# Mutating a helical minibinder against a DUF1311 protein

The target, a DUF1311 domain-containing protein from Pontixanthobacter luteolus: MLISSILLSLSTPEHPDTLNCAEIVDDDLATMCARDRLTESSAALKSEYVKMLELMNRIDEDGQPVGFVSDITATEEFGRAHGNWLNYRDFHCYFEGRLSKGALRIPSTILLCRARMNWEKTDQFRDYQIMARDHK

The starting minibinder, 81 residues long: SAKAAYIAVSGLVESDEEKKAFLQVLREVIKEELPGEKVEENDSDEALGKAAYILLKNGATYEDLGKAYEIALKRLEEANQ

Co-folded model of the target and the binder:
Amino acid sequence: MLISSILLSLSTPEHPDTLNCAEIVDDDLATMCARDRLTESSAALKSEYVKMLELMNRIDEDGQPVGFVSDITATEEFGRAHGNWLNYRDFHCYFEGRLSKGALRIPSTILLCRARMNWEKTDQFRDYQIMARDHK
Amino acid sequence: SAKAAYIAVSGLVESDEEKKAFLQVLREVIKEELPGEKVEENDSDEALGKAAYILLKNGATYEDLGKAYEIALKRLEEANQ
């Protein structure tokens, strides 16, 4: 007798439909569009970051697993990792901006890069929270 | 610890202006809800960490700190209009 398991695939909420700011010809309008995308993505990222901090704090309250030893808490580990990622994101997006087709396009390129990376990290945080919920 | 609290909340703050506004909101909450607690009056990273730690130690959640940060952002937006 084979044990059958039903895998329920949990769908991650899709990003809102967005105007493709990169296709906007006018550089000033592209920058304004990109700033809106950055604002939306930054709010989403910060919201999920707070939820990750709650998750890490609950792990710290439960104590360390048998056989695992760390000099710092899960909250501190996660906070340091996120701080380093924010710095990586910023330098990466400045580098990506240098690949723009001209100086007037650089601002929108940087802002869209940050927005894209913010959404990718937001999705990663949401996946971790789903994983933690399912293990309970 | 205060160090861990600072590291955690520093992931929300994007500028010195935001840090000052956030710290101001945290101080107000401490003074209102925890009147016996000492609150540093400087704008250092250490002061932010201590303020966050005081609130967490006394039953606040990181969600509560996130709400305080959102209040700080709204105050900054209004002041810049």

The site lay mainly on two helical stretches of the target, K46 to N57 and T75 to L86, and also took in its N-terminal segment. From the binder's first helix, I7 rested on target E76, G79 and R80, A8 on L53, and L12 on K46 and Y49. From its fourth helix, Y62 reached target L53, E54, N57 and T75, while Y69 hydrogen-bonded to K46. Binder E14, in a loop, formed a salt bridge with that same lysine.

All structures and binding outcomes here were computed, and none was measured. Each round tested one mutation on the parent sequence, the best design up to that point.

## Round 1: K3E

With K3E, the binder was predicted to perform like the parent sequence. In the first helix, K3 had sat near the similarly charged target R80, and glutamate turned this into a salt bridge. Water may have screened both interactions, leaving little to gain. K3 was retained.

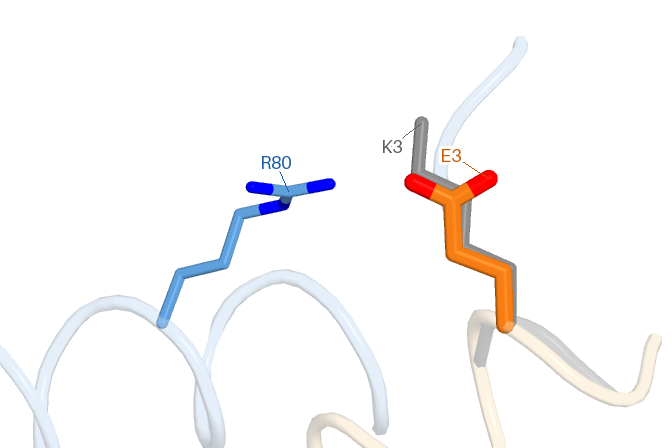
K3E beside target R80, with the old binder laid onto the new pose, the old side chain gray, the new one orange and the target's residues blue. In every panel, a dashed line is a polar contact in that particular model; the discussion ignores those that don't recur across predictions.

## Round 2: T61K

According to the prediction, T61K made the binder no better or worse at holding the target. This loop position only grazed target E54 with either side chain. Lysine offered a complementary charge but formed no salt bridge, and it was not adopted.

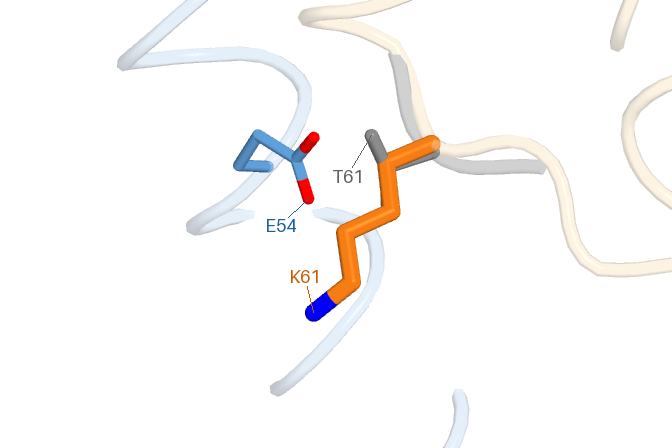
T61K and target E54.

## Round 3: Y62N

Following Y62N, the binder was expected to bind far more weakly. Tyrosine had spread over target L53, E54, N57 and T75, with a backbone hydrogen bond to E54. The variant could not be placed reliably on the target, suggesting that a small amide could not replace the ring's broad surface. Y62 stayed.

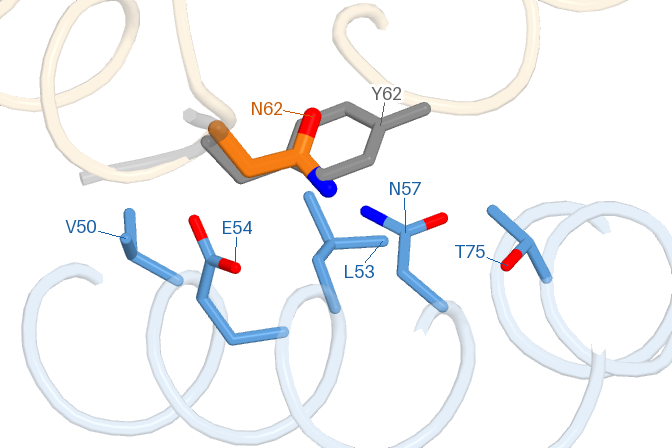
Y62N with target V50, L53, E54, N57 and T75.

## Round 4: L12W

L12W sharply reduced predicted binding. Leucine had nestled against target K46 and Y49, whereas tryptophan left the binding arrangement uncertain. Its rigid double ring was probably too bulky for the space, and the mutation was discarded.

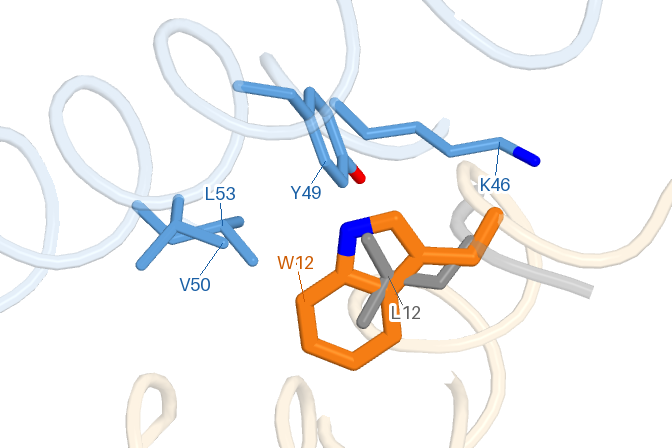
L12W with target K46, Y49, V50 and L53.

## Round 5: A8V

The A8V binder outperformed the parent sequence in the prediction. Valine preserved alanine's backbone hydrogen bond to target Y49 and its packing on L53, and also reached T75. The two added methyl groups plausibly filled spare room between the target helices. A8V entered the parent sequence.

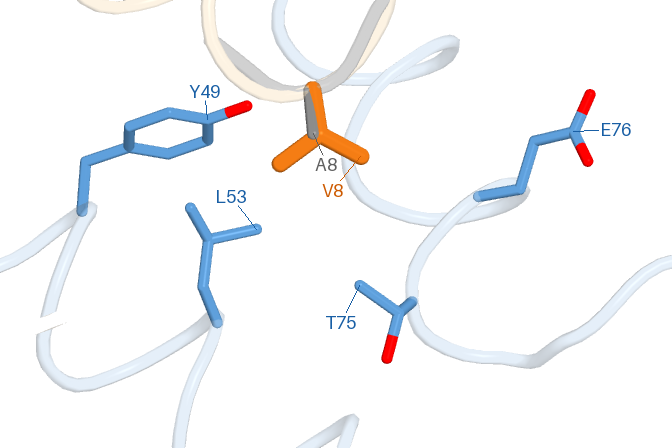
A8V with target Y49, L53, T75 and E76, the old binder laid onto the new pose.

## Round 6: V8I

As modelled, V8I left the binder's hold on the target about the same. Isoleucine kept valine's contacts and added target E76, but the binder shifted its pose. That adjustment may have offset the extra packing, and V8 remained.

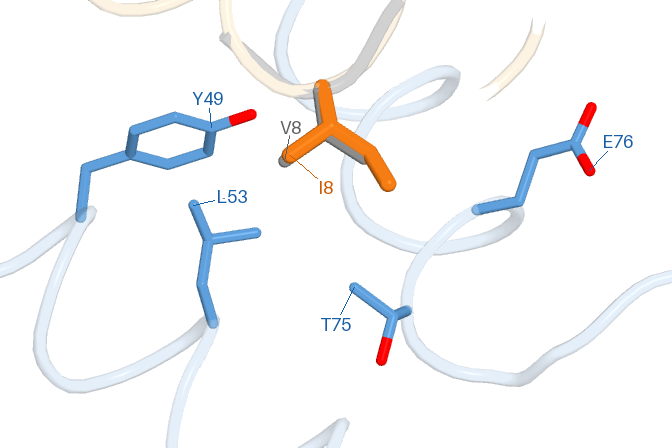
V8I with target Y49, L53, T75 and E76.

## Round 7: G66L

After G66L, the binder was predicted to bind more strongly. Glycine in the fourth helix had hardly met target V50, while leucine packed against both V50 and K46. Elsewhere, binder L12 lost a backbone hydrogen bond to K46, E14 lost its packing on K46, and Y62 lost contact with N57. New nonpolar contact, perhaps helped by leucine's greater preference for helices, apparently outweighed these losses. G66L was carried forward.

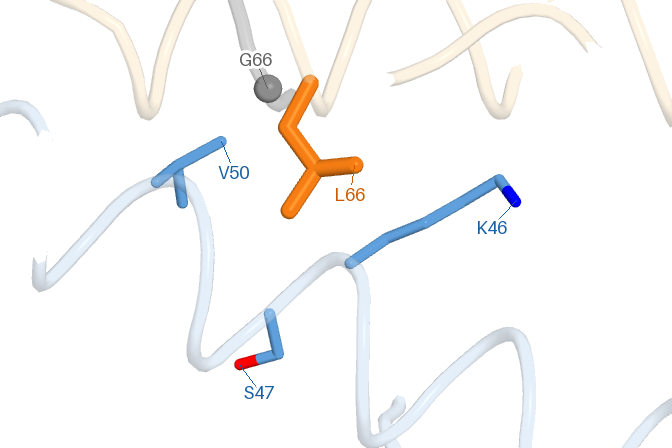
G66L with target K46, S47 and V50.

## Round 8: L48F

L48F left computed binding essentially as it was. Neither side chain at this third-helix position touched the target consistently, so the ring brought nothing to the interface and was not kept.

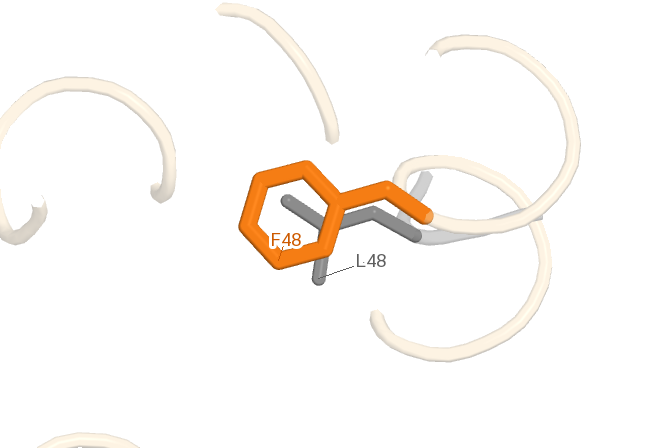
L48F, with no target residue near enough to draw.

## Round 9: D64E

The D64E binder was assessed as comparable to the parent sequence. Aspartate in the fourth helix had no stable partner, but the longer glutamate hydrogen-bonded to the backbone of target L2 and packed on L2 and L7. Binder K3 also ceased to sit near target R80. These changes brought no predicted benefit, possibly because the target's terminus was mobile. D64 stayed.

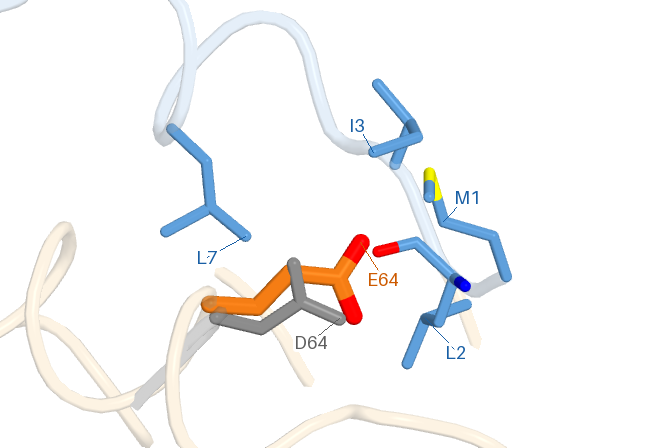
D64E with target M1, L2, I3 and L7.

## Round 10: L66Y

L66Y made the modelled binder neither better nor worse at holding the target. Tyrosine covered target K46 and V50, added S47, and restored the contacts lost in round 7. Covering that patch may have mattered more than which large side chain did it. Leucine was retained.

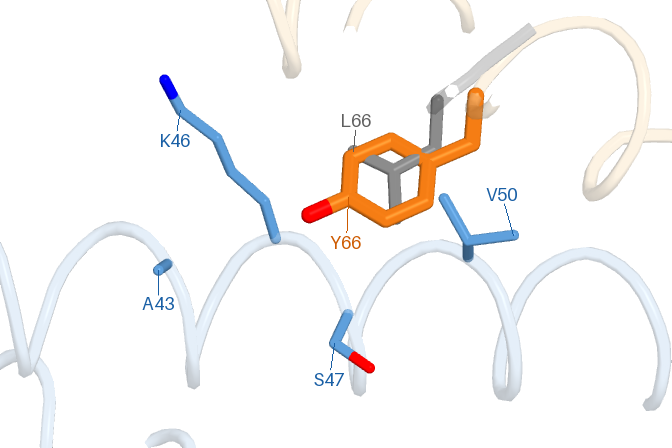
L66Y with target A43, K46, S47 and V50.

## Round 11: E70L

Following E70L, the binder was expected to bind about as strongly as before. Neither residue at this fourth-helix position made lasting target contact. The added hydrophobic surface found no partner, and the mutation was dropped.

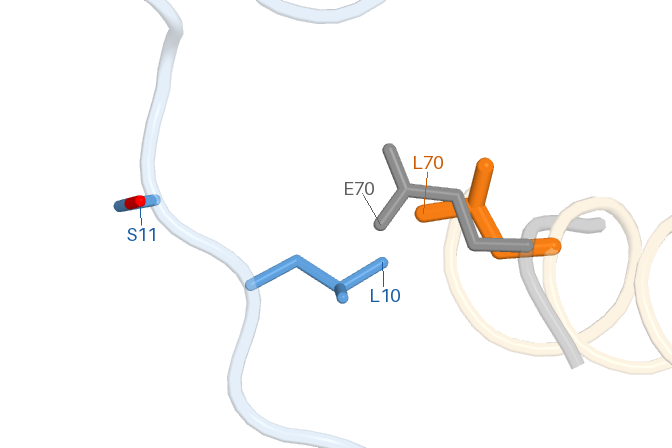
E70L with target L10 and S11.

## Round 12: L12K

L12K greatly reduced predicted binding. Leucine's packing on target K46 and Y49 gave way to a complex with no dependable pose. Lysine would have put a positive charge beside K46, a likely source of repulsion. Together with round 4, this suggested that position 12 needed both moderate size and nonpolar character. L12 stayed.

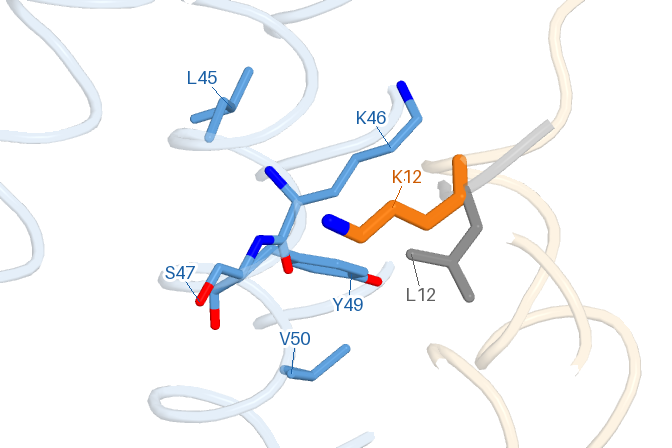
L12K with target K46, Y49 and V50, the variant laid onto the earlier design's pose.

## Round 13: V8F

The V8F binder fell far below the parent sequence in the prediction. Valine had fitted against target L53 and T75, but phenylalanine yielded no convincing placement. The space seemed to accommodate a branched aliphatic side chain while excluding an aromatic ring, and V8 was kept.

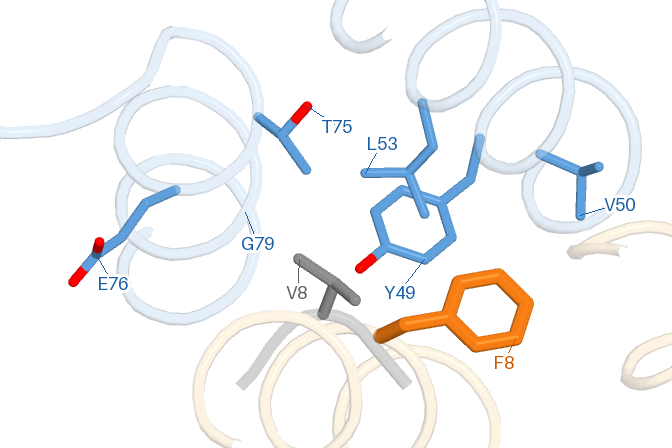
V8F with target Y49, L53, T75 and E76.

## Round 14: V29T

By the prediction, V29T made little difference to the binder's hold. The swap replaced a methyl with a hydroxyl in the second helix, where neither residue steadily engaged the target. The parent sequence was unchanged.

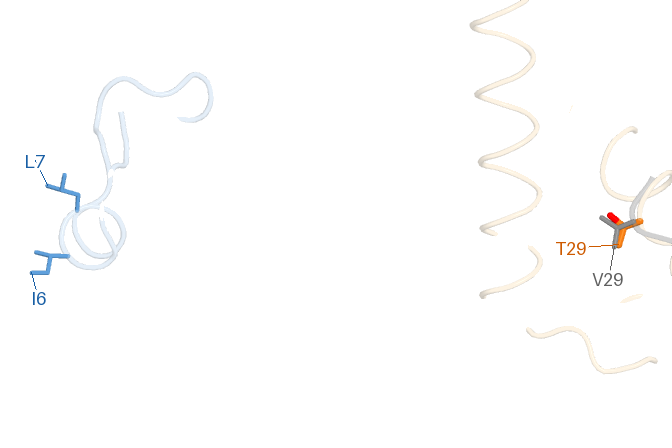
V29T with target I6 and L7.

## Round 15: G11P

With G11P, the binder was computed to bind more strongly. Glycine in the first helix had only brushed target Y49 and L86, whereas proline packed on Y49. Target K46 regained hydrogen bonds with binder Y69 and the L12 backbone, as well as packing with E14, and binder K3 no longer lay near target R80. Proline often disrupts helices, but here its ring may have suited the aromatic neighbour and steadied the local backbone. G11P joined the parent sequence.

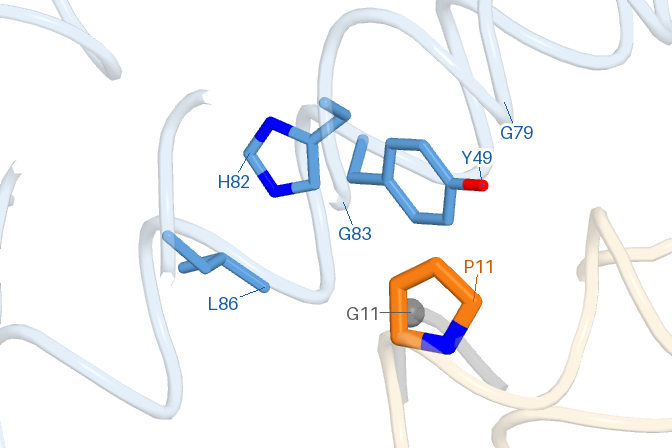
G11P with target Y49, G79, H82, G83 and L86.

## Round 16: Y62H

Y62H reduced predicted binding. Histidine kept tyrosine's packing on target V50 and L53 and the backbone hydrogen bond to E54. It added another hydrogen bond to E54, and binder I7 gained contact with target G79, but packing on E54 and T75 disappeared. As in round 3, a smaller polar side chain seemed a poor substitute for the broad ring. Y62 remained.

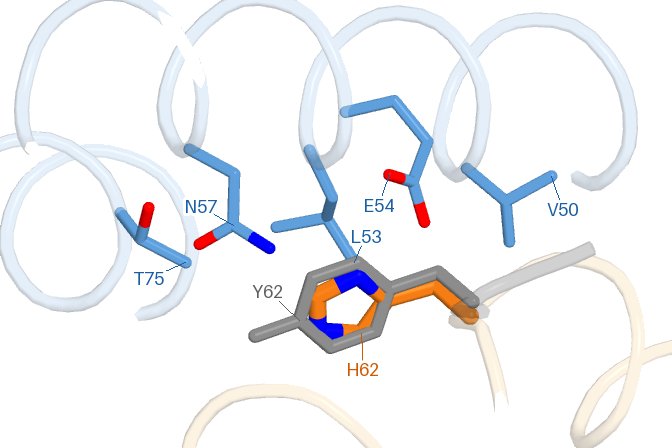
Y62H with target V50, L53, E54, N57 and T75.

## Round 17: D64Y

The D64Y binder was predicted to match the parent sequence. Aspartate by then touched target L7, while tyrosine made no persistent contact. Losing that contact seemed to cost as little as adding contacts had gained in round 9. D64 was retained.

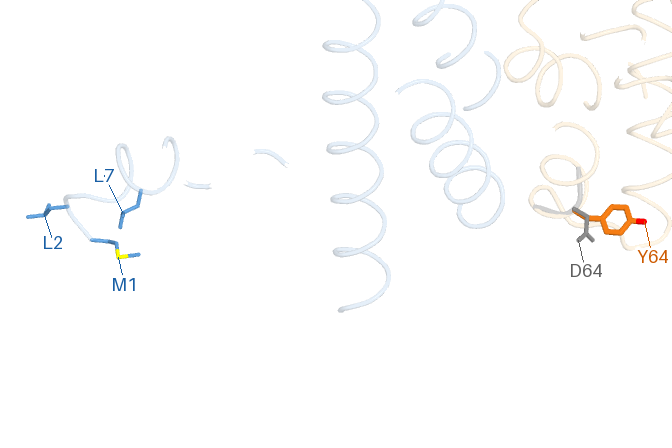
D64Y with target M1, L2 and L7.

## Round 18: I71Q

According to the prediction, I71Q left the binder's hold about level. Isoleucine in the fourth helix had packed on target I6 and L7, and polar glutamine gave up both contacts. This again suggested that the target's N-terminal segment contributed little. The mutation was not adopted.

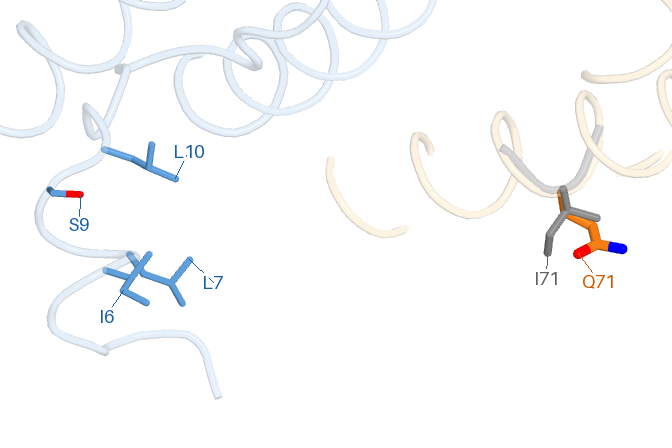
I71Q with target I6, L7, S9 and L10.

## What the target wanted

The best design carried A8V/G11P/G66L and was predicted to bind far better than the starting binder, with a confidently modelled interface.

Its sequence: SAKAAYIVVSPLVESDEEKKAFLQVLREVIKEELPGEKVEENDSDEALGKAAYILLKNGATYEDLLKAYEIALKRLEEANQ

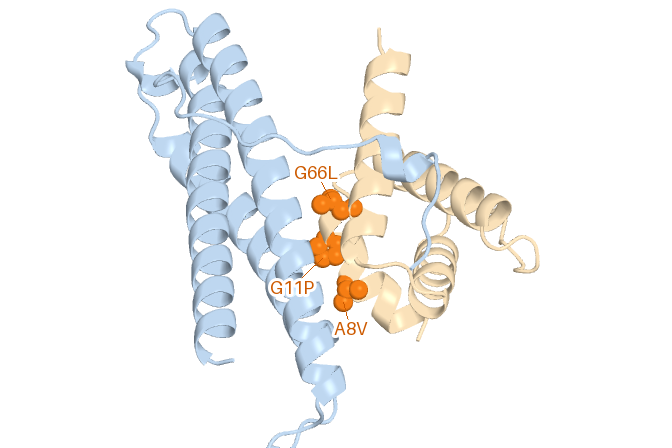
The whole final complex, with the target pale blue, the binder pale orange and the side chains that differ from the start as orange spheres.

The predictions favored close packing on target K46, Y49, V50, L53 and T75 from the binder's first and fourth helices. They favored valine or isoleucine at binder position 8, proline over glycine at 11, leucine at 12, tyrosine at 62, and leucine or tyrosine at 66. Binder I7, E14 and Y69 also made contacts in the final model, although no mutation tested their importance.

The substitutions to avoid, by the same predictions, were bulky rings at 8 or 12, a positive charge at 12, and smaller polar residues at 62. Pairing a charge with target R80 or adding contacts to the target's N-terminal segment offered no clear advantage. The modelled gains came from enlarging small binder residues at the central patch, within the room the target allowed.